Side-chain swaps in an antibody Fv against TsaE

The target is TsaE from Cytophagales, the ATPase subunit of the tRNA threonylcarbamoyltransferase complex. The binder is an antibody Fv, with VH and VL each numbered sequentially.

Target sequence: MEQLQIAGYSLSEIAQVAQKICNFAGEMRIWRFEGEMGAGKTTLIQAVVRALGSSDRVQSPTFGLVNQYQDPHTGEPMYHFDFYRLADEAEAYALGCEEYFDSGAYCFVEWAERIPTLLPAQHLHLRLEILDPEHRTIVVQKYE

Starting Fv: VH: DVQLQESGPGLVKPSQSLSLTCSVTGYSSTSDYIVNWIRQFPGNKLEWMGYIDDDEYTDYNPSLKNRVSITRDTSKNQFFLKLNSVTAEDTARYYCTRMDPYSEYWGQGTLVTVSA VL: DIVMTQSQKFMSTSVGDRVSITCKASQNVVAQLAWYQQKPGQSPKLLIYSTLLRHTGVPDRFTGSGSGTDFTLTINNMKSEDLADYFCQQLNQPPWTFGAGTKLELK

Predicted complex (target, then binder):
């Protein structure tokens, strides 16, 4: 199992961390971000979206189970899901989450524990841990 | 739990600037947020005016033609709306709202009348 | 700008009815659709976000549905406290535009 570990990174290093993860990910498009609330999942997603060429503002989707971002140079969509508020996996199915996962677009998924049967088996798994208030550790694994 | 309260003058003369304050109190467990200004016209139409986020990034409704600015004072936990060159068509109830990742809060709104 | 259309400005209804309020977007909003309830003298209150998810504390007689550009708020077993104005809002791209609203009234 291939893995990438980056220990003790800070907010000032996050652009470099995002680029390393993009290089490691290769062609993998489904990225699962795992970590407790406040671990920096959305902040890292913003850095990844920028590393992939988008200047779109990434935000936590209080009103959006899914947000869409675009690379202005390619026009390709990137999707950002947050399933924290999901009461039932059937709701994600009713929103058509499988179509997004099957589209070939990047899909950045927070709280994928709420959709245990809908998340594709092949995905990039990013596990964030809080080291201290200003530092995080991340372990990245390819699930195939 | 978060509470928002709008304040400012209720009457503004045409061609002047409208200035409103949103005072935020209470606890939020998150540092990521968006504060919006939304107004409601006579006849109930709602218009999103713009937002400012926790990094002071702003985005504005282009329908306001650069008349709008949103700023904040983090030391006082306050957010400000300025709308320049007002006309009677800017008469509305003005709301501030806060969106956290999993929560949304609205102020009670403040009525602003633009009249000579 | 994405135009949100609520073609029914008024709807007459009775207590106990099933009521459906529609909203159409001028383009796909990627399920980023919210519904608000506003009673006289009150600020709008969030009912539904992401097309179908109820905000905390919203009774389960309120349901949201739809996809793409066509969205519906349904009130099952309508109660007198549900007489209000209802607005949709898209959150796909700024400006985050609202529909013009639908007012529920008693027959």
């Amino acid at each position: 199992m291939e893995q990438l570990q980056i220990a003790g990174y800070s907010l000032s290093e996050i652009a470099q961390v995002a680029q390393k993860i993009c290089n490691f990910a290769g062609e993998m498009r489904i990225w699962r971000f795992e970590g407790e609330m406040g671990a920096g999942k959305t902040t890292l997603i913003q850095a990844v979206v920028r590393a992939l060429g988008s200047s779109d503002r990434v935000q936590s989707p209080t009103f959006g189970l899914v947000n869409q971002y675009q690379d202005p140079h390619t026009g390709e969509p990137m999707y950002h899901f947050d399933f924290y508020r999901l009461a039932d996996e059937a709701e994600a199915y009713a929103l058509g989450c499988e179509e997004y996962f099957d589209s070939g677009a990047y899909c950045f998924v927070e709280w994928a524990e709420r959709i245990p049967t809908l998340l594709p088996a092949q995905h990039l798994h990013l596990r964030l841990e809080i080291l201290d208030p200003e530092h995080r550790t991340i372990v990245v694994q390819k699930y195939e | 739990d978060v509470q928002l309260q709008e304040s400012g003058p209720g009457l503004v003369k045409p061609s002047q600037s409208l200035s409103l304050t949103c005072s935020v109190t209470g606890y939020s467990s998150t540092s990521d947020y968006i504060v919006n200004w939304i107004r409601q016209f006579p006849g109930n139409k709602l218009e999103w005016m713009g937002y400012i986020d926790d990094d002071e990034y702003t985005d504005y409704n282009p329908s306001l033609k650069n008349r709008v600015s949103i700023t904040r004072d983090t030391s006082k936990n306050q957010f400000f709306l300025k709308l320049n060159s007002v006309t009677a068509e800017d008469t509305a109830r003005y709301y501030c709202t806060r969106m956290d990742p999993y929560s949304e809060y609205w102020g009670q709104g403040t009525l602003v009348t633009v009249s000579a | 700008d994405i135009v949100m259309t609520q073609s029914q400005k008024f709807m007459s209804t009775s207590v106990g009815d099933r009521v459906s309020i529609t909203c159409k977007a001028s383009q796909n909003v990627v399920a980023q659709l919210a519904w608000y309830q506003q009673k006289p003298g009150q600020s709008p209150k969030l009912l539904i976000y992401s097309t179908l998810l109820r905000h905390t504390g919203v009774p389960d007689r309120f349901t949201g549905s739809g996809s793409g550009t066509d969205f519906t708020l349904t009130i099952n077993n309508m109660k007198s406290e549900d007489l209000a104005d209802y607005f949709c809002q898209q959150l796909n791209q700024p400006p985050w535009t609202f529909g013009a609203g639908t007012k529920l009234e008693l027959k």

The site centres on a target loop from Arg57 to Leu65 and the strand that follows, flanked by Asp82, Tyr84, Arg85 and a helical patch including Glu91, Leu95 and Tyr100. All structures and effects on binding here come from a prediction model, not from measurement. Each mutant is made from the incumbent, the best design so far, and compared with it.

1. Q: In CDR-H3, VH Pro101 rests against target Ser60. What does VH P101G do?

A: Predicted affinity is lower, and the starting Fv stays. The model finds no reliable pose, so there are no new contacts to read. Glycine has no side chain and a very flexible backbone, which may loosen the loop.

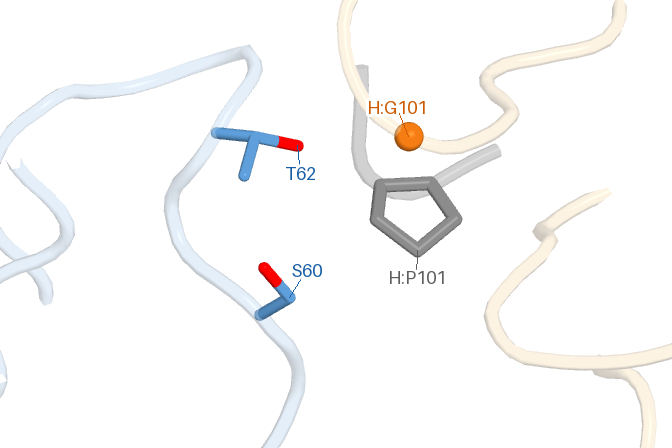
VH P101G near target Ser60 and Thr62, with the old side chain gray, the new orange and target residues blue. The close-ups each come from a single predicted structure, whose polar contacts are dashed; some don't hold up in repeat predictions, and the text doesn't count them.

2. Q: VH Tyr51 grazes target Arg57, VL Val30 packs against target Val66, Gln68, Tyr79 and Tyr100, and VL Leu53 against target Leu65 and Glu91. How does VH Y51F/VL V30S/VL L53W fare?

A: It is far less likely to bind, by the model, and is dropped. Again the pose is uncertain. Serine may be too polar for the valine's patch, or tryptophan too bulky for the leucine's place, but the swaps cannot be separated.

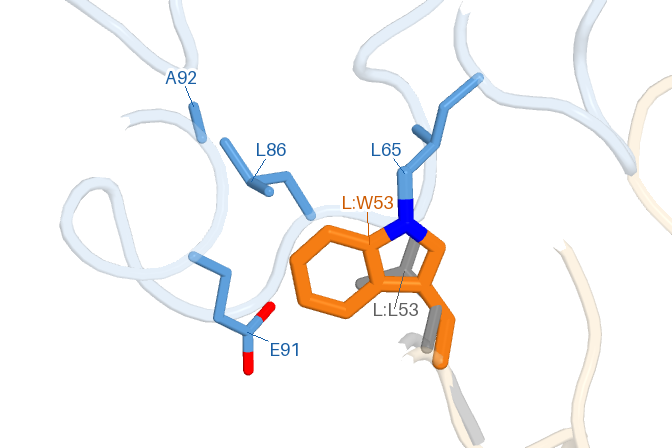
VL L53W with target Leu65, Leu86, Glu91 and Ala92.

3. Q: VL Trp96, in CDR-L3, lies against target Gln59. What follows from VL W96H?

A: The predicted effect is about neutral, and the incumbent stays. Histidine makes no lasting target contact, and VH Tyr102 loses its packing and hydrogen bond with target Asp82. These contacts apparently contribute little in this pose.

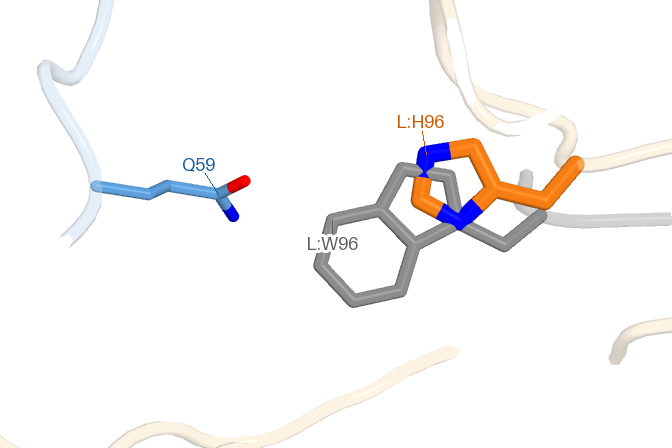
VL W96H beside target Gln59.

4. Q: VH Tyr33 has no stable target contact, VH Pro101 meets target Ser60, and VL Thr51 brushes target Leu95. What about VH Y33F/VH P101E/VL T51V?

A: This mutant is superior by the score and becomes the incumbent. The pose shifts: VL Val51 packs against target Leu95, VH Glu101 grazes target Phe63, and VH Phe33 remains out of contact. VL Asn92 gains a hydrogen bond to target Gln68, while VH Ile34 and Tyr102 shed some packing. Valine, shaped like threonine but nonpolar, plausibly suits a leucine neighbour, though no swap is tested alone.

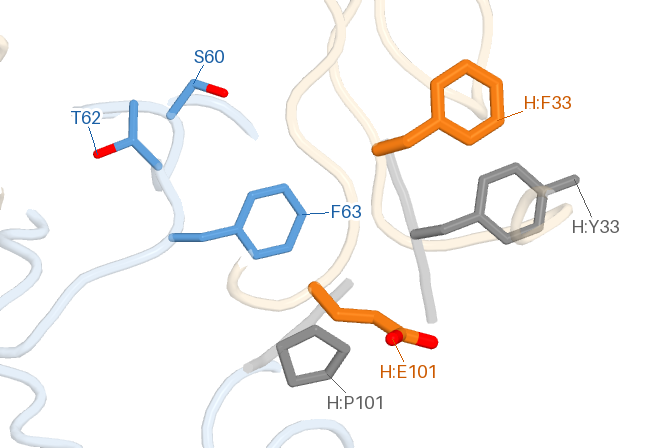
VH P101E and VH Y33F with target Ser60, Thr62 and Phe63.

5. Q: VH Tyr57, in CDR-H2, packs against target Arg57, and VH Asp100 just reaches target Phe63. How does VH Y57H/VH D100Q compare?

A: The predicted effect is negative, so neither swap is kept. VH His57 still meets the arginine, and VH Gln100 skims target Thr62 and Phe63. Histidine may be a poorer partner for a cation, or the aspartate may help shape CDR-H3; the contacts do not settle it.

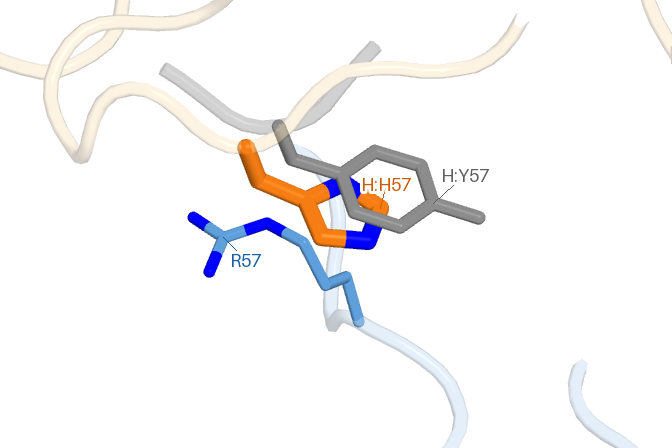
VH Y57H beside target Arg57.

6. Q: VL Val30 sits against target Tyr79 and Tyr100, VL Gln32 lightly touches target Val66, Asn67 and Gln68, and VL Asn92 hydrogen-bonds to that Gln68. What does VL V30I/VL Q32L/VL N92Y bring?

A: Predicted affinity is much lower, and the mutant is discarded. VL Ile30 keeps both tyrosine contacts, VL Leu32 makes only glancing ones, and VL Tyr92 packs on target Gln68 without the hydrogen bond. This polar strand may prefer the two amides to greasier side chains.

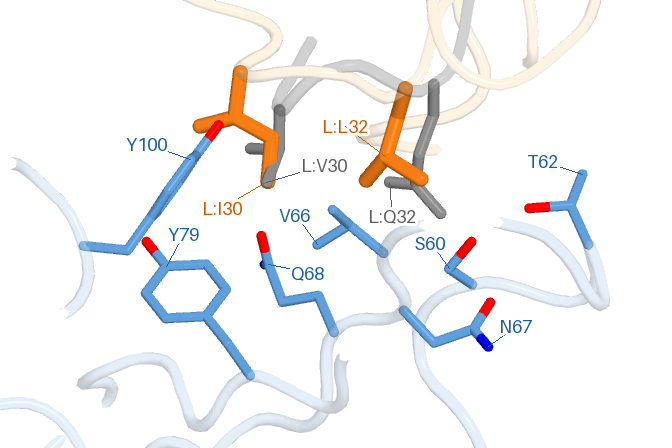
VL V30I and VL Q32L with target Val66, Asn67, Gln68, Tyr79 and Tyr100.

7. Q: VH Asp54 has no lasting target contact, and the framework residue VL Tyr49 lies against target Gly64. What is the result of VH D54Y/VL Y49L?

A: By the model, this mutant is more likely to bind, and it takes over as incumbent. VL Leu49 packs against target Phe63, while VH Tyr54 has no steady partner. Target Gly64 now meets VH Tyr102 and forms a backbone-to-backbone hydrogen bond with VH Glu101, and VH Ile34 reaches target Pro61. The smaller leucine may make room for CDR-H3, although either swap could contribute.

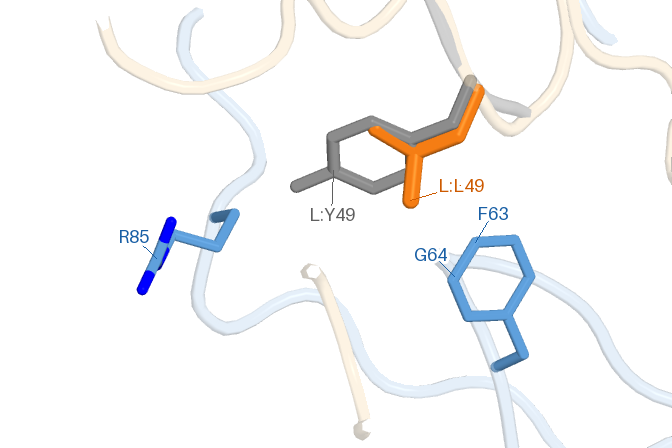
VL Y49L with target Phe63, Gly64 and Arg85.

8. Q: VH Tyr57 meets target Arg57, and VL Leu91 meets target Phe63. VH Tyr102 packs against target Gly64 and Arg85 and hydrogen-bonds to the backbone of target Asp82. How does VH Y57R/VH Y102Q/VL L91N do?

A: It is far inferior by the score and is set aside. VH Arg57 lands near the like charge of target Arg50, VH Gln102 only skims target Phe63, and VL Asn91 loses steady contact. The backbone bond to target Gly64 also goes. Repulsion and lost packing could both be responsible.

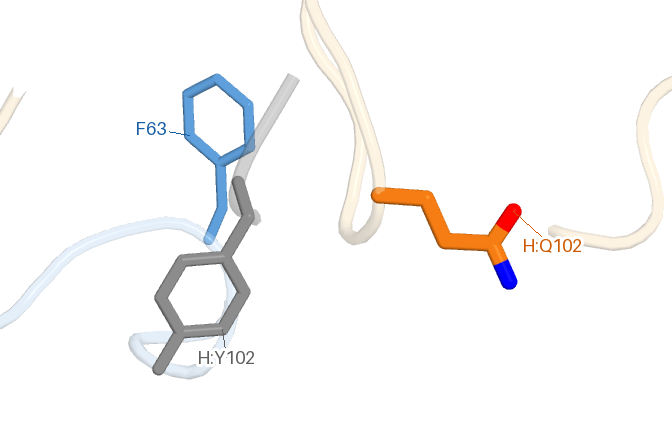
VH Y102Q near target Phe63, with the old binder superposed on the new pose.

9. Q: VL Val51, in CDR-L2, packs against target Leu95. What happens with VL V51L?

A: The predicted effect is strongly negative, so valine stays. Leucine only grazes target Leu95. VL Leu49 and Ser50 now meet target Gly64, while CDR-H3 loses its packing and backbone bond there. This single swap suggests that the position needs a compact, beta-branched shape as well as hydrophobicity.

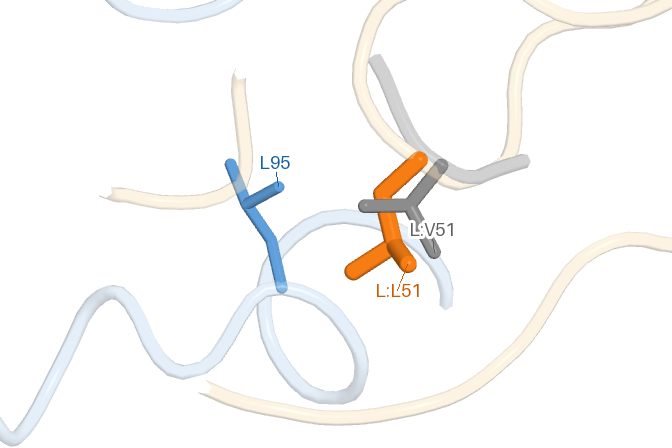
VL V51L beside target Leu95.

10. Q: VH Tyr102 contacts target Gly64, Arg85 and the Asp82 backbone, while VL Ser50 packs against target Leu65 and hydrogen-bonds to its backbone. What comes of VH Y102F/VL S50T?

A: This mutant is much less likely to bind, by the model, and the incumbent holds. VH Phe102 retains only target Arg85, and VL Thr50 keeps the packing but loses the hydrogen bond. Phenylalanine may reach too little of this surface, and threonine's methyl may misalign its hydroxyl.

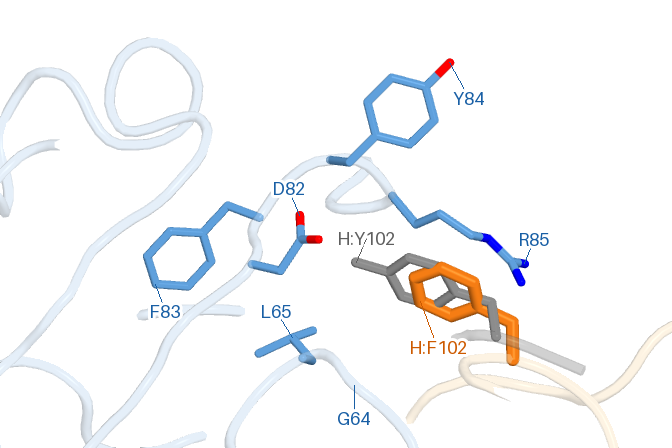
VH Y102F with target Gly64, Leu65, Asp82, Tyr84 and Arg85.

11. Q: VH Ile34, in CDR-H1, rests on target Pro61, and VL Asn28 brushes target Tyr100. How does VH I34F/VL N28I turn out?

A: Predicted affinity falls steeply, and both swaps are dropped. No dependable pose emerges, so contacts cannot explain the result. A phenyl ring might crowd the target loop, or the VL position might need a polar group.

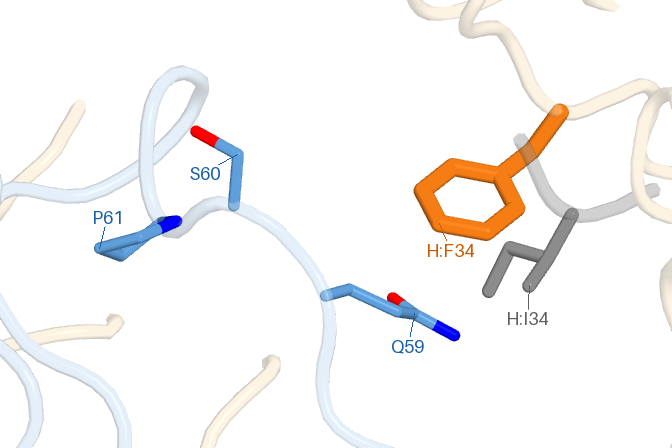
VH I34F with target Gln59, Ser60 and Pro61.

12. Q: VH Tyr57 lies against target Arg57, and VH Asp100 grazes target Thr62 and Phe63. What does VH Y57W/VH D100L do?

A: By the score it is far inferior, leaving the incumbent in place. VH Trp57 still meets the arginine, but VH Leu100 has no stable contact and the pose shifts. CDR-H3 gains packing on target Met37 and loses its backbone bond to target Gly64. As in mutant 5, losing the aspartate may unsettle the loop, but both mutants also replace the tyrosine.

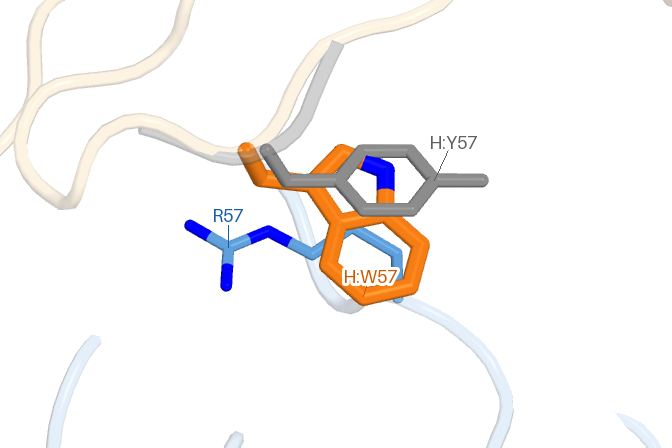
VH Y57W beside target Arg57, with the old binder superposed on the new pose.

13. Q: VH Tyr102 packs against target Gly64 and Arg85 and bonds to the Asp82 backbone. What is the effect of VH Y102W?

A: Predicted affinity is higher, making this the new incumbent. Tryptophan gives up the hydrogen bond but packs against target Gly64, Leu65, Asp82 and Arg85. VH Ile34 also gains target Ser60, and VL Trp96 gains target Gln59. The broader ring probably fills this space better, which seems to matter more than the hydroxyl.

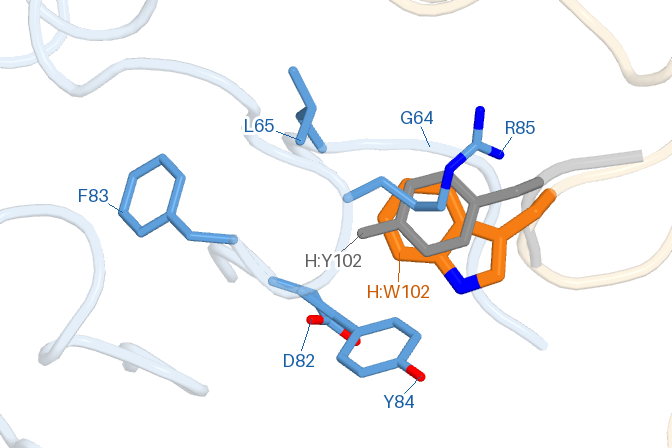
VH Y102W with target Gly64, Leu65, Asp82, Tyr84 and Arg85.

14. Q: VH Glu101 makes a backbone bond with target Gly64 and sits near the like charge of target Asp82, while VL Leu49 meets target Phe63. How does VH E101L/VL L49Y compare?

A: The predicted effect is heavily negative, and the mutant is not kept. VH Leu101 only brushes target Phe63. VL Tyr49 packs against target Gly64 and hydrogen-bonds to target Arg85, while VH Trp102 loses target Gly64 and Leu65. Consistent with mutant 7, the tyrosine may compete with CDR-H3 for space, outweighing any relief of charge repulsion.

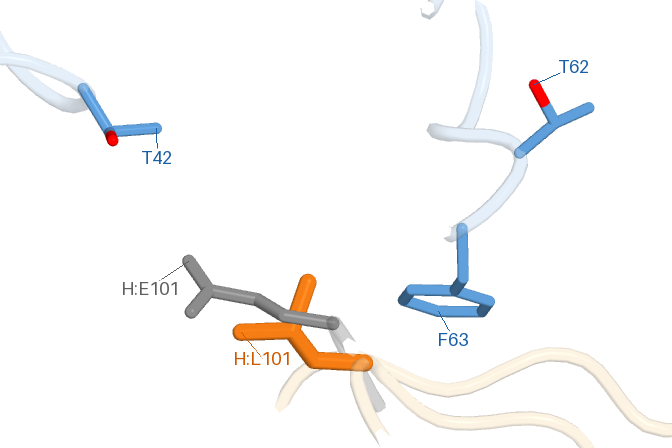
VH E101L with target Thr42, Thr62 and Phe63.

15. Q: VH Tyr51 grazes target Gln59, and VL Leu53 packs against target Leu65 and Arg85. What follows from VH Y51W/VL L53Y?

A: The mutant is far less likely to bind, by the model, and is dropped. VH Trp51 packs against target Ser60, and VL Tyr53 adds target Leu86 and a hydrogen bond to target Glu91. However, VH Asp53 loses its salt bridge to target Arg57. The larger rings may displace CDR-H2 from that anchor.

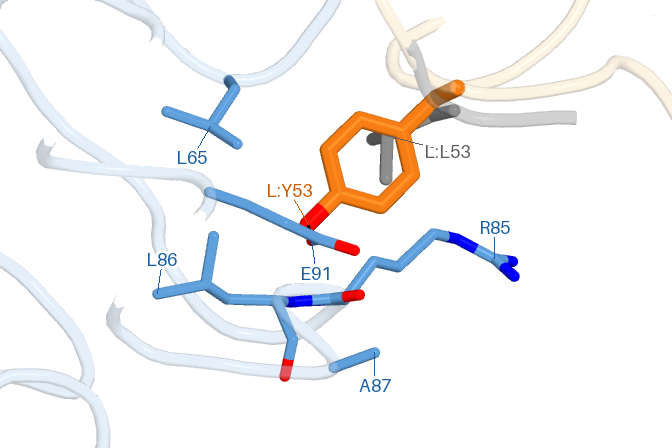
VL L53Y with target Leu65, Arg85, Leu86 and Glu91.

The best design overall is mutant 13, carrying VH Y33F/D54Y/P101E/Y102W and VL Y49L/T51V. Its interface is confidently modelled, and its predicted affinity is far higher than the starting Fv's.

Final Fv: VH: DVQLQESGPGLVKPSQSLSLTCSVTGYSSTSDFIVNWIRQFPGNKLEWMGYIDYDEYTDYNPSLKNRVSITRDTSKNQFFLKLNSVTAEDTARYYCTRMDEWSEYWGQGTLVTVSA VL: DIVMTQSQKFMSTSVGDRVSITCKASQNVVAQLAWYQQKPGQSPKLLILSVLLRHTGVPDRFTGSGSGTDFTLTINNMKSEDLADYFCQQLNQPPWTFGAGTKLELK

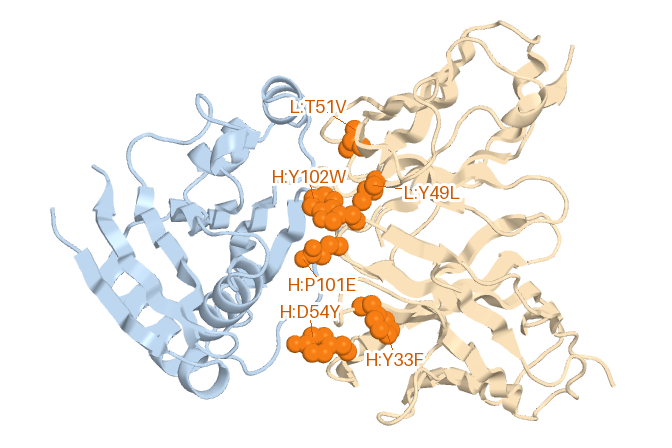
The final complex, with the target pale blue, the binder pale orange and side chains that differ from the start as orange spheres.

The predictions favor a broad aromatic at VH 102, spanning target Gly64, Leu65, Asp82 and Arg85, and a compact, branched hydrophobe at VL 51 against target Leu95. These preferences have the clearest support, from single swaps. In the final model, VH Met99, VL Leu49 and VL Leu91 supply nonpolar packing around target Phe63, with VH Glu101 bonding to the Gly64 backbone. VH Asp53, Asp55 and Tyr57 meet target Arg57 with negative charge and a ring, while VH Ile34 and Tyr54 cover target Ser60. Small or amide side chains at VL Asn28, Gln32, Ser50 and Asn92 hydrogen-bond to target Tyr100, Val66, Leu65 and Gln68, respectively.

The predictions disfavor glycine at VH 101 and leucine at VL 51. Less certainly, because the swaps came in groups, they also argue against positive charge at VH 57, replacing VH Asp100, and large rings at VH 34, VL 49 or VL 53. Extra contacts appear to be a poor trade when they cost the hold on target Gly64 or Arg57.